# A nanobody against the CS domain of bovine cysteine and histidine-rich domain-containing protein 1

The starting design was a 118-residue nanobody with no reliably predicted way of sitting on its target, the CS domain of bovine cysteine and histidine-rich domain-containing protein 1. Nothing here was measured; every structure and outcome was computed.

Target sequence: VVPCRHDWHQTGGEVTISVYAKNSLPELSQVVANSTLLNVHIVFEGEKEFHQNVKLWGVIDVKRSYVTMTATKIEITMRKAEPMQWASLE

Starting nanobody: EVQLVESGGGVVQPGRSLRLSCAASGFLFKDYSMHWVRQAPGKGLEWIGNIWPSGRTLYNPSLKSLVTISRDDSTNTLYLQMNSLRAEDTAIYYCARKARGYTILDYWGKGTLVTVSS

The two are predicted to dock like this:
Amino acid sequence: VVPCRHDWHQTGGEVTISVYAKNSLPELSQVVANSTLLNVHIVFEGEKEFHQNVKLWGVIDVKRSYVTMTATKIEITMRKAEPMQWASLE
Amino acid sequence: EVQLVESGGGVVQPGRSLRLSCAASGFLFKDYSMHWVRQAPGKGLEWIGNIWPSGRTLYNPSLKSLVTISRDDSTNTLYLQMNSLRAEDTAIYYCARKARGYTILDYWGKGTLVTVSS
Repeated sequence: VVPCRHDWHQTGGEVTISVYAKNSLPELSQVVANSTLLNVHIVFEGEKEFHQNVKLWGVIDVKRSYVTMTATKIEITMRKAEPMQWASLE
Repeated sequence: EVQLVESGGGVVQPGRSLRLSCAASGFLFKDYSMHWVRQAPGKGLEWIGNIWPSGRTLYNPSLKSLVTISRDDSTNTLYLQMNSLRAEDTAIYYCARKARGYTILDYWGKGTLVTVSS
């Protein structure tokens, strides 16, 4: 398990987490979520992995949330169940 | 309507084995990667592993010696075999479907409780 740089930001209706990772293997990686919990498991070349559990501040709509993976970044976009400002990510 | 129904949970003694089932309906089961996830009381979600349509599996490294995932596409059923159970394996166990083209699991069952207690 290796650390990855990551940050987050929000709008009225969305929370986005960015994980900055090169050489990730999208087919072997997963983001698991329910309405209040997020588990991030990113696998990289060389059998390296990043893992983080997040207990979300607010409630998300999982069915309208999604993940985008590029060569340098994994972006987790979560739709808020209530369009309100979260005081923090967790 | 997509449905996933877990069964096979209950109270079991440490050191014993247990097989959980997940009955799937409302979608073409054979085409989807299926996953097991658990949540211990007061803890976060823990991904256990998945099985692809090909039958290939991938497991959480911390659990891989304890679990086996299989599928039976003729009965639309996903299985989790757990061996050498310990008190820390007490959790609600969920099956889930991975959305095509997405990495988030889009449909989940209600879960089945496994309690490992002497």

Residues are numbered sequentially along each chain, not by an antibody scheme. Each candidate was compared with the parent sequence, meaning the best design up to that point.

## 1. T103L, I104T and L105I

Swapped into the starting design, T103L, I104T and L105I left predicted binding about the same. These substitutions rearranged aliphatic and hydroxyl side chains within CDR3, but the nanobody still found no definite position, so there were no dependable contacts to interpret. The starting design remained the parent sequence.

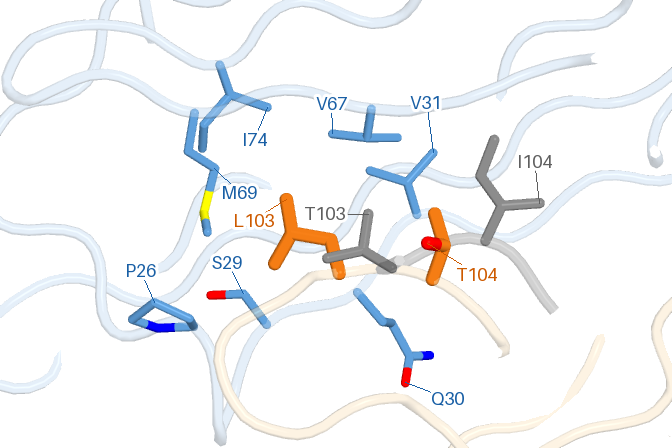
T103L and I104T are shown near target V31, V67 and M69, with old side chains in gray, new ones in orange and target residues in blue. Here and below, any dashes link polar atoms that lie close in one sampled model; the text follows the consensus of the predictions, so the two can differ.

## 2. T103K, I104F and Y107W

When T103K, I104F and Y107W were applied, modelled binding was essentially unchanged. A positive charge and extra aromatic bulk in CDR3 left the docking just as uncertain, and none was kept.

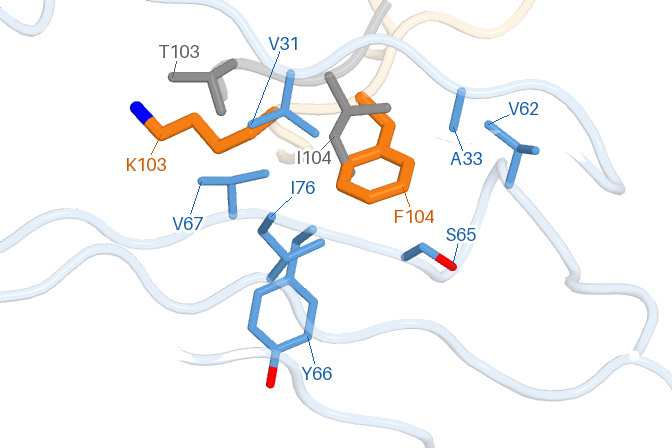
I104F and T103K are shown with target V31, V62, S65 and V67.

## 3. W52Y, R100G and Y102N

For W52Y, R100G and Y102N, the predicted change in binding was an increase. The nanobody now had a credible placement, with Y52 in CDR2 grazing target E27 and N102 in CDR3 brushing the target strand at Y66 and V67. Binder G100 made no lasting contact.

Such light contacts hardly explained the gain. Every new side chain was smaller, so removing bulk may have let the loops approach, though no single substitution could be credited. All three were carried forward.

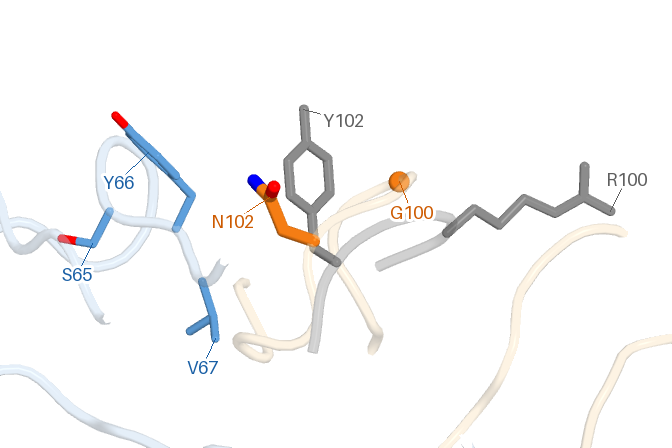
Y102N and R100G are shown beside target S65, Y66 and V67.

## 4. I104L and L105P

Carrying I104L and L105P, the nanobody was predicted to bind more strongly than the parent sequence. Binder I104 had rested on target S65 and Y66, whereas L104 lay among V31, A33, V62, S65 and V67. Leucine branches farther from the backbone than isoleucine, which may have suited this largely hydrophobic patch.

Binder P105 covered target V32, as leucine had, and binder K98 gained hydrogen bonds to target Q30 and the V31 backbone. Both substitutions were kept.

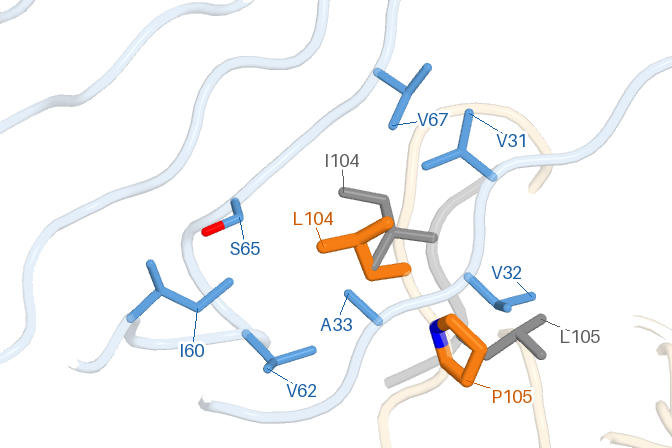
I104L and L105P are shown among target V31, V32, A33, V62, S65 and V67.

## 5. K98F

Between K98F and the parent sequence, the predicted advantage lay with the parent. A phenyl ring cannot donate hydrogen bonds, so this CDR3 position lost its links to target Q30 and the V31 backbone and merely skimmed Q30. New packing of binder H35 on target Q30, and binder N102 on target V67 and T68, apparently did not compensate. Lysine stayed.

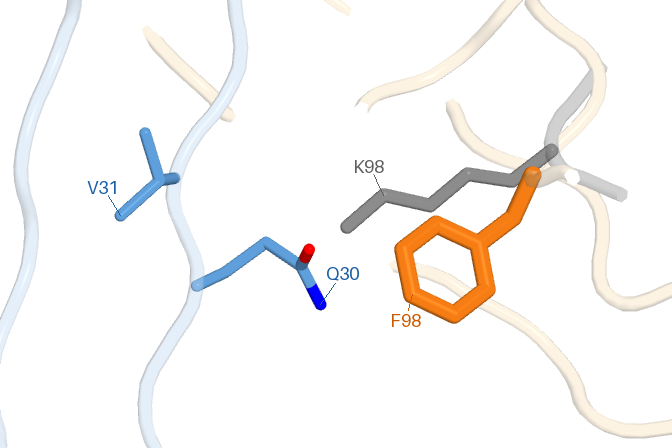
K98F is shown next to target Q30 and V31.

## 6. N102G and P105L

Introduced into the parent sequence, N102G and P105L slightly boosted predicted binding. Binder position 102 kept its main-chain hydrogen bond with the backbone of target V67, an interaction that needs no side chain. The restored L105 lay on target V32, now joined by framework L45.

Binder K98 lost its hydrogen bonds and L104 lost touch with target A33, so those contacts seemed dispensable. Better coverage of target V32 may have outweighed them, and the pair was carried forward.

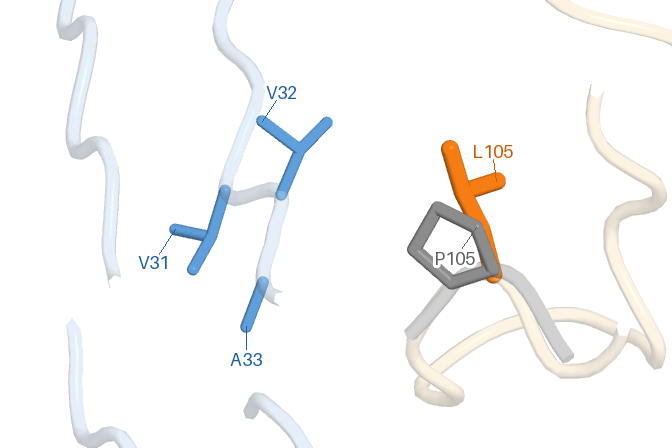
P105L is shown against target V31, V32 and A33.

## 7. L58W and D106W

With L58W and D106W applied, binding was expected to weaken. In CDR2, L58 had only grazed target E27 and L28, while W58 leaned on L28. In CDR3, D106 had brushed target K63, while W106 packed against V32 and hydrogen-bonded to the V31 backbone.

Further contacts formed with target H41 and E27, but binder L104 left target V62 and binder Y107 left target K63. The large rings may have levered CDR3 away from that target loop. Neither was kept.

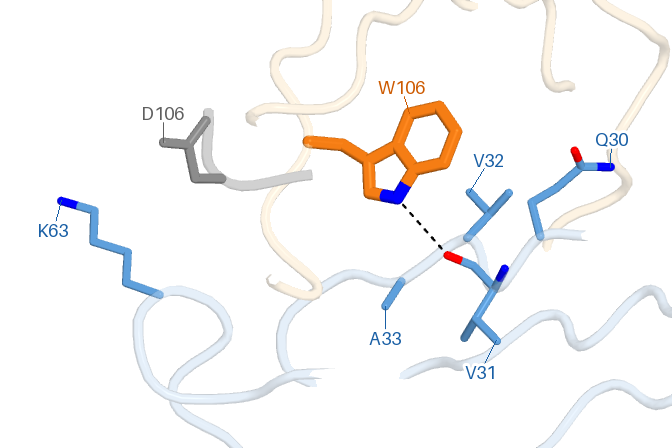
D106W is shown with target V31, V32 and K63.

## 8. S33D

For S33D, the computed change in binding was negligible. Neither serine nor aspartate at this CDR1 position engaged the target consistently, which probably explained the indifference to charge. Binder P61 picked up target H41 without evident benefit, and the parent sequence stood.

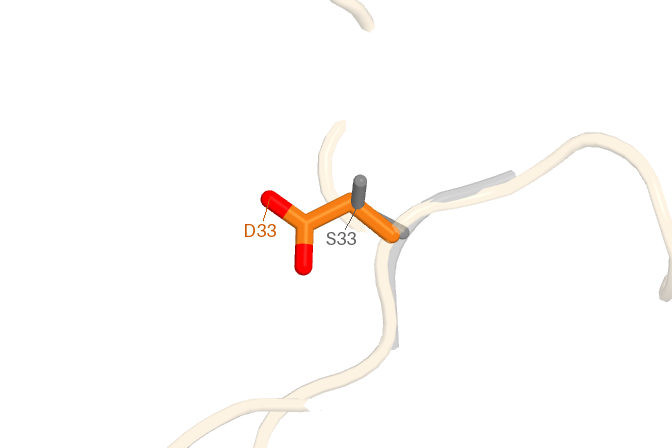
S33D is shown with no target residue near enough to draw.

## 9. H35N and Y107S

Carrying H35N and Y107S, the nanobody was predicted to bind far more weakly than the parent sequence. In CDR1, H35 had lightly touched target Q30, while Y107 in CDR3 had lain against target K63. Afterwards the complex had no trustworthy arrangement at all.

An aromatic ring can cover lysine's aliphatic stem as serine cannot, but the histidine substitution could also have disturbed the nanobody's loops. Both were discarded.

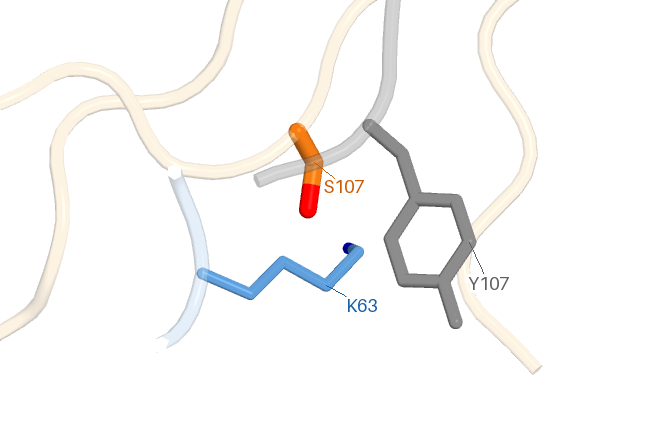
Y107S is shown beside target K63.

## 10. G102N, T103S and L105P

Set against G102N, T103S and L105P, the parent sequence had the advantage in modelled binding. Locally little changed: binder 102 kept its backbone bond to target V67, 103 still grazed S65, and 105 still met V32.

The framework contacts shifted, however, with L45 leaving target V32 while W47 and N60 reached target H41 and the W47 backbone bonded to target N39. That may have been a poorer seating, and the candidate was dropped.

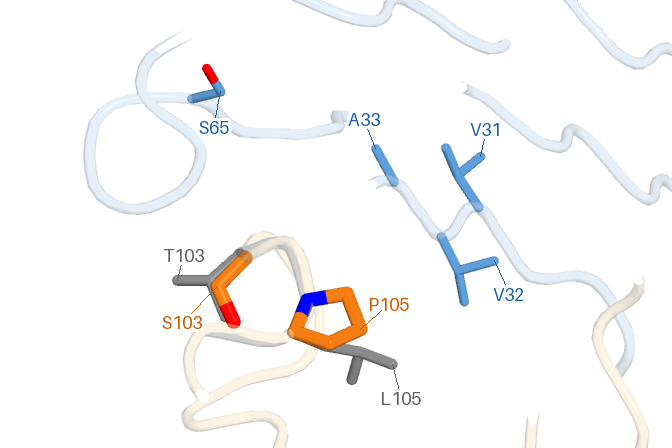
L105P and T103S are shown with target V31, V32, A33 and S65.

## 11. G100P, G101P and G102N

Swapped into the parent sequence, G100P, G101P and G102N slightly impaired predicted binding. Binder positions 100 and 101 had no persistent target contact as either glycine or proline, and 102 held its backbone bond. Yet binder L104 lost target V67, perhaps because consecutive prolines restricted the loop's shape. The parent sequence was retained.

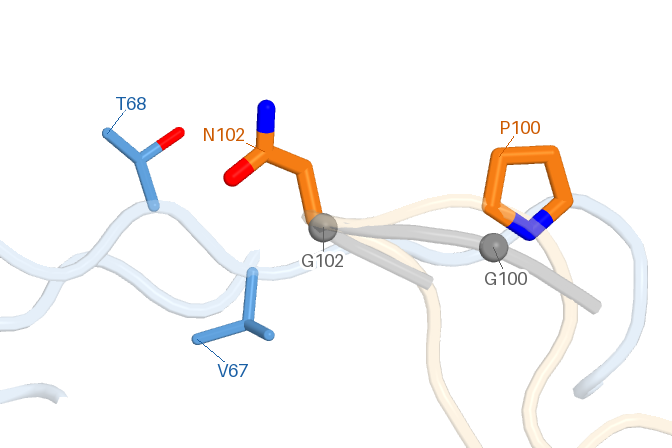
G102N and G100P are shown near target V67 and T68.

## 12. G102N

When G102N was applied alone, predicted binding strengthened slightly. Both residues made the same backbone hydrogen bond with target V67, so the contacts did not explain the difference; asparagine may simply have made the loop less floppy. It was carried forward.

This suggested that the accompanying substitutions had caused the setbacks in candidates 10 and 11. The new parent sequence also differed from candidate 4 only at 105, pointing to a modest preference for leucine over proline.

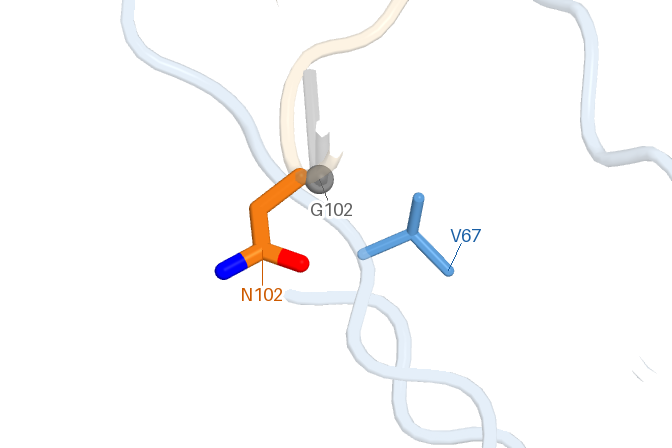
G102N is shown alongside target V67.

## 13. L58K and L105P

For L58K and L105P, the computed effect on binding was a decrease. Binder K58 replaced leucine's glancing contacts with a hydrogen bond to the backbone of target E27, and P105 remained on target V32. Binder K98 regained target Q30 and binder D106 met target K63, while L104 gained target A33 but lost V62.

As in candidate 7, extra contacts came with the loss of target V62, which may have mattered more. Neither substitution was kept.

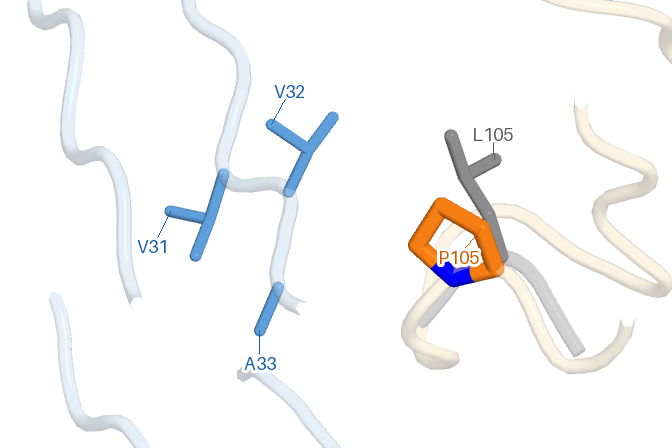
L105P is shown facing target V31, V32 and A33.

## 14. N102S and L104I

Carrying N102S and L104I, the nanobody formed a far weaker predicted interaction than the parent sequence did. Binder S102 lost the backbone bond to target V67 and only brushed S65 and Y66. Binder I104 gave up target V31 for Y66, and framework L45 and W108 both left target A33, although contacts appeared at target H41, E27 and M69.

Since even glycine had supported the backbone bond, isoleucine's shape seemed the likelier cause, but this candidate did not separate the two. Both were dropped.

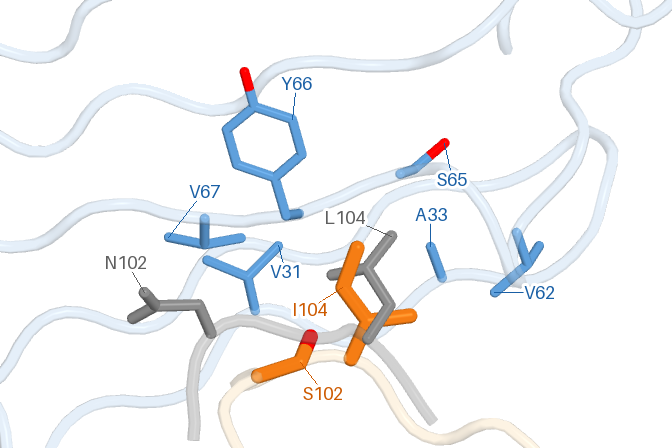
L104I and N102S are shown among target V31, A33, V62, S65, Y66 and V67.

## The final design and what the target wants

The best design was candidate 12, which carried W52Y, R100G, Y102N and I104L. It was predicted to bind far better than the start, with moderate confidence in the modelled interface.

Final nanobody: EVQLVESGGGVVQPGRSLRLSCAASGFLFKDYSMHWVRQAPGKGLEWIGNIYPSGRTLYNPSLKSLVTISRDDSTNTLYLQMNSLRAEDTAIYYCARKAGGNTLLDYWGKGTLVTVSS

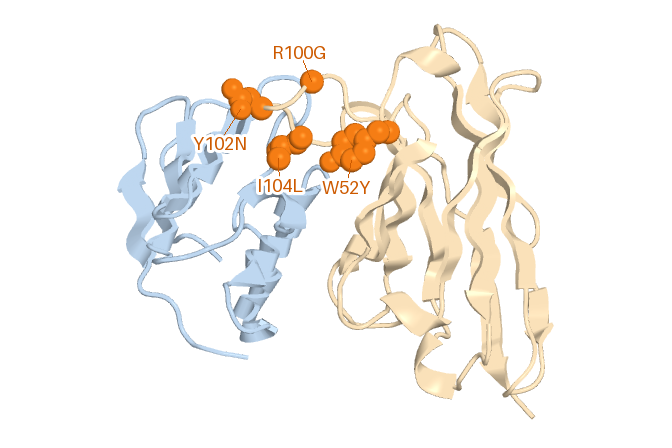
The whole final complex is shown with the target in pale blue, the nanobody in pale orange and side chains that differ from the start as orange spheres.

The predictions favored hydrophobic coverage of the target strand at V31, V32 and A33, shared between CDR3 and the framework. Binder V37, L45, W47 and L105 gathered around target V32, while L45 and W108 covered target A33. Binder L45 also met target L37 and hydrogen-bonded through its backbone to target N39 and N53. Binder W47 touched target Q30, and binder P61 rested on target E49.

In CDR3, they favored leucine at 104, bridging target V31, V62, S65 and V67; I104L alone separated the final design from the less favored candidate 3. Position 102 paired its backbone with target V67, with asparagine slightly ahead of glycine, and leucine was preferred to proline at 105. Tyrosine at 107 both packed against and hydrogen-bonded to target K63, and looked worth preserving, though it was never changed alone.

The predictions argued against phenylalanine at binder 98, paired prolines at 100 and 101, paired tryptophans at 58 and 106, and shrinking H35 and Y107 together. Added contacts around target E27, L28 or H41 brought no predicted gain when the hold on its hydrophobic patch loosened.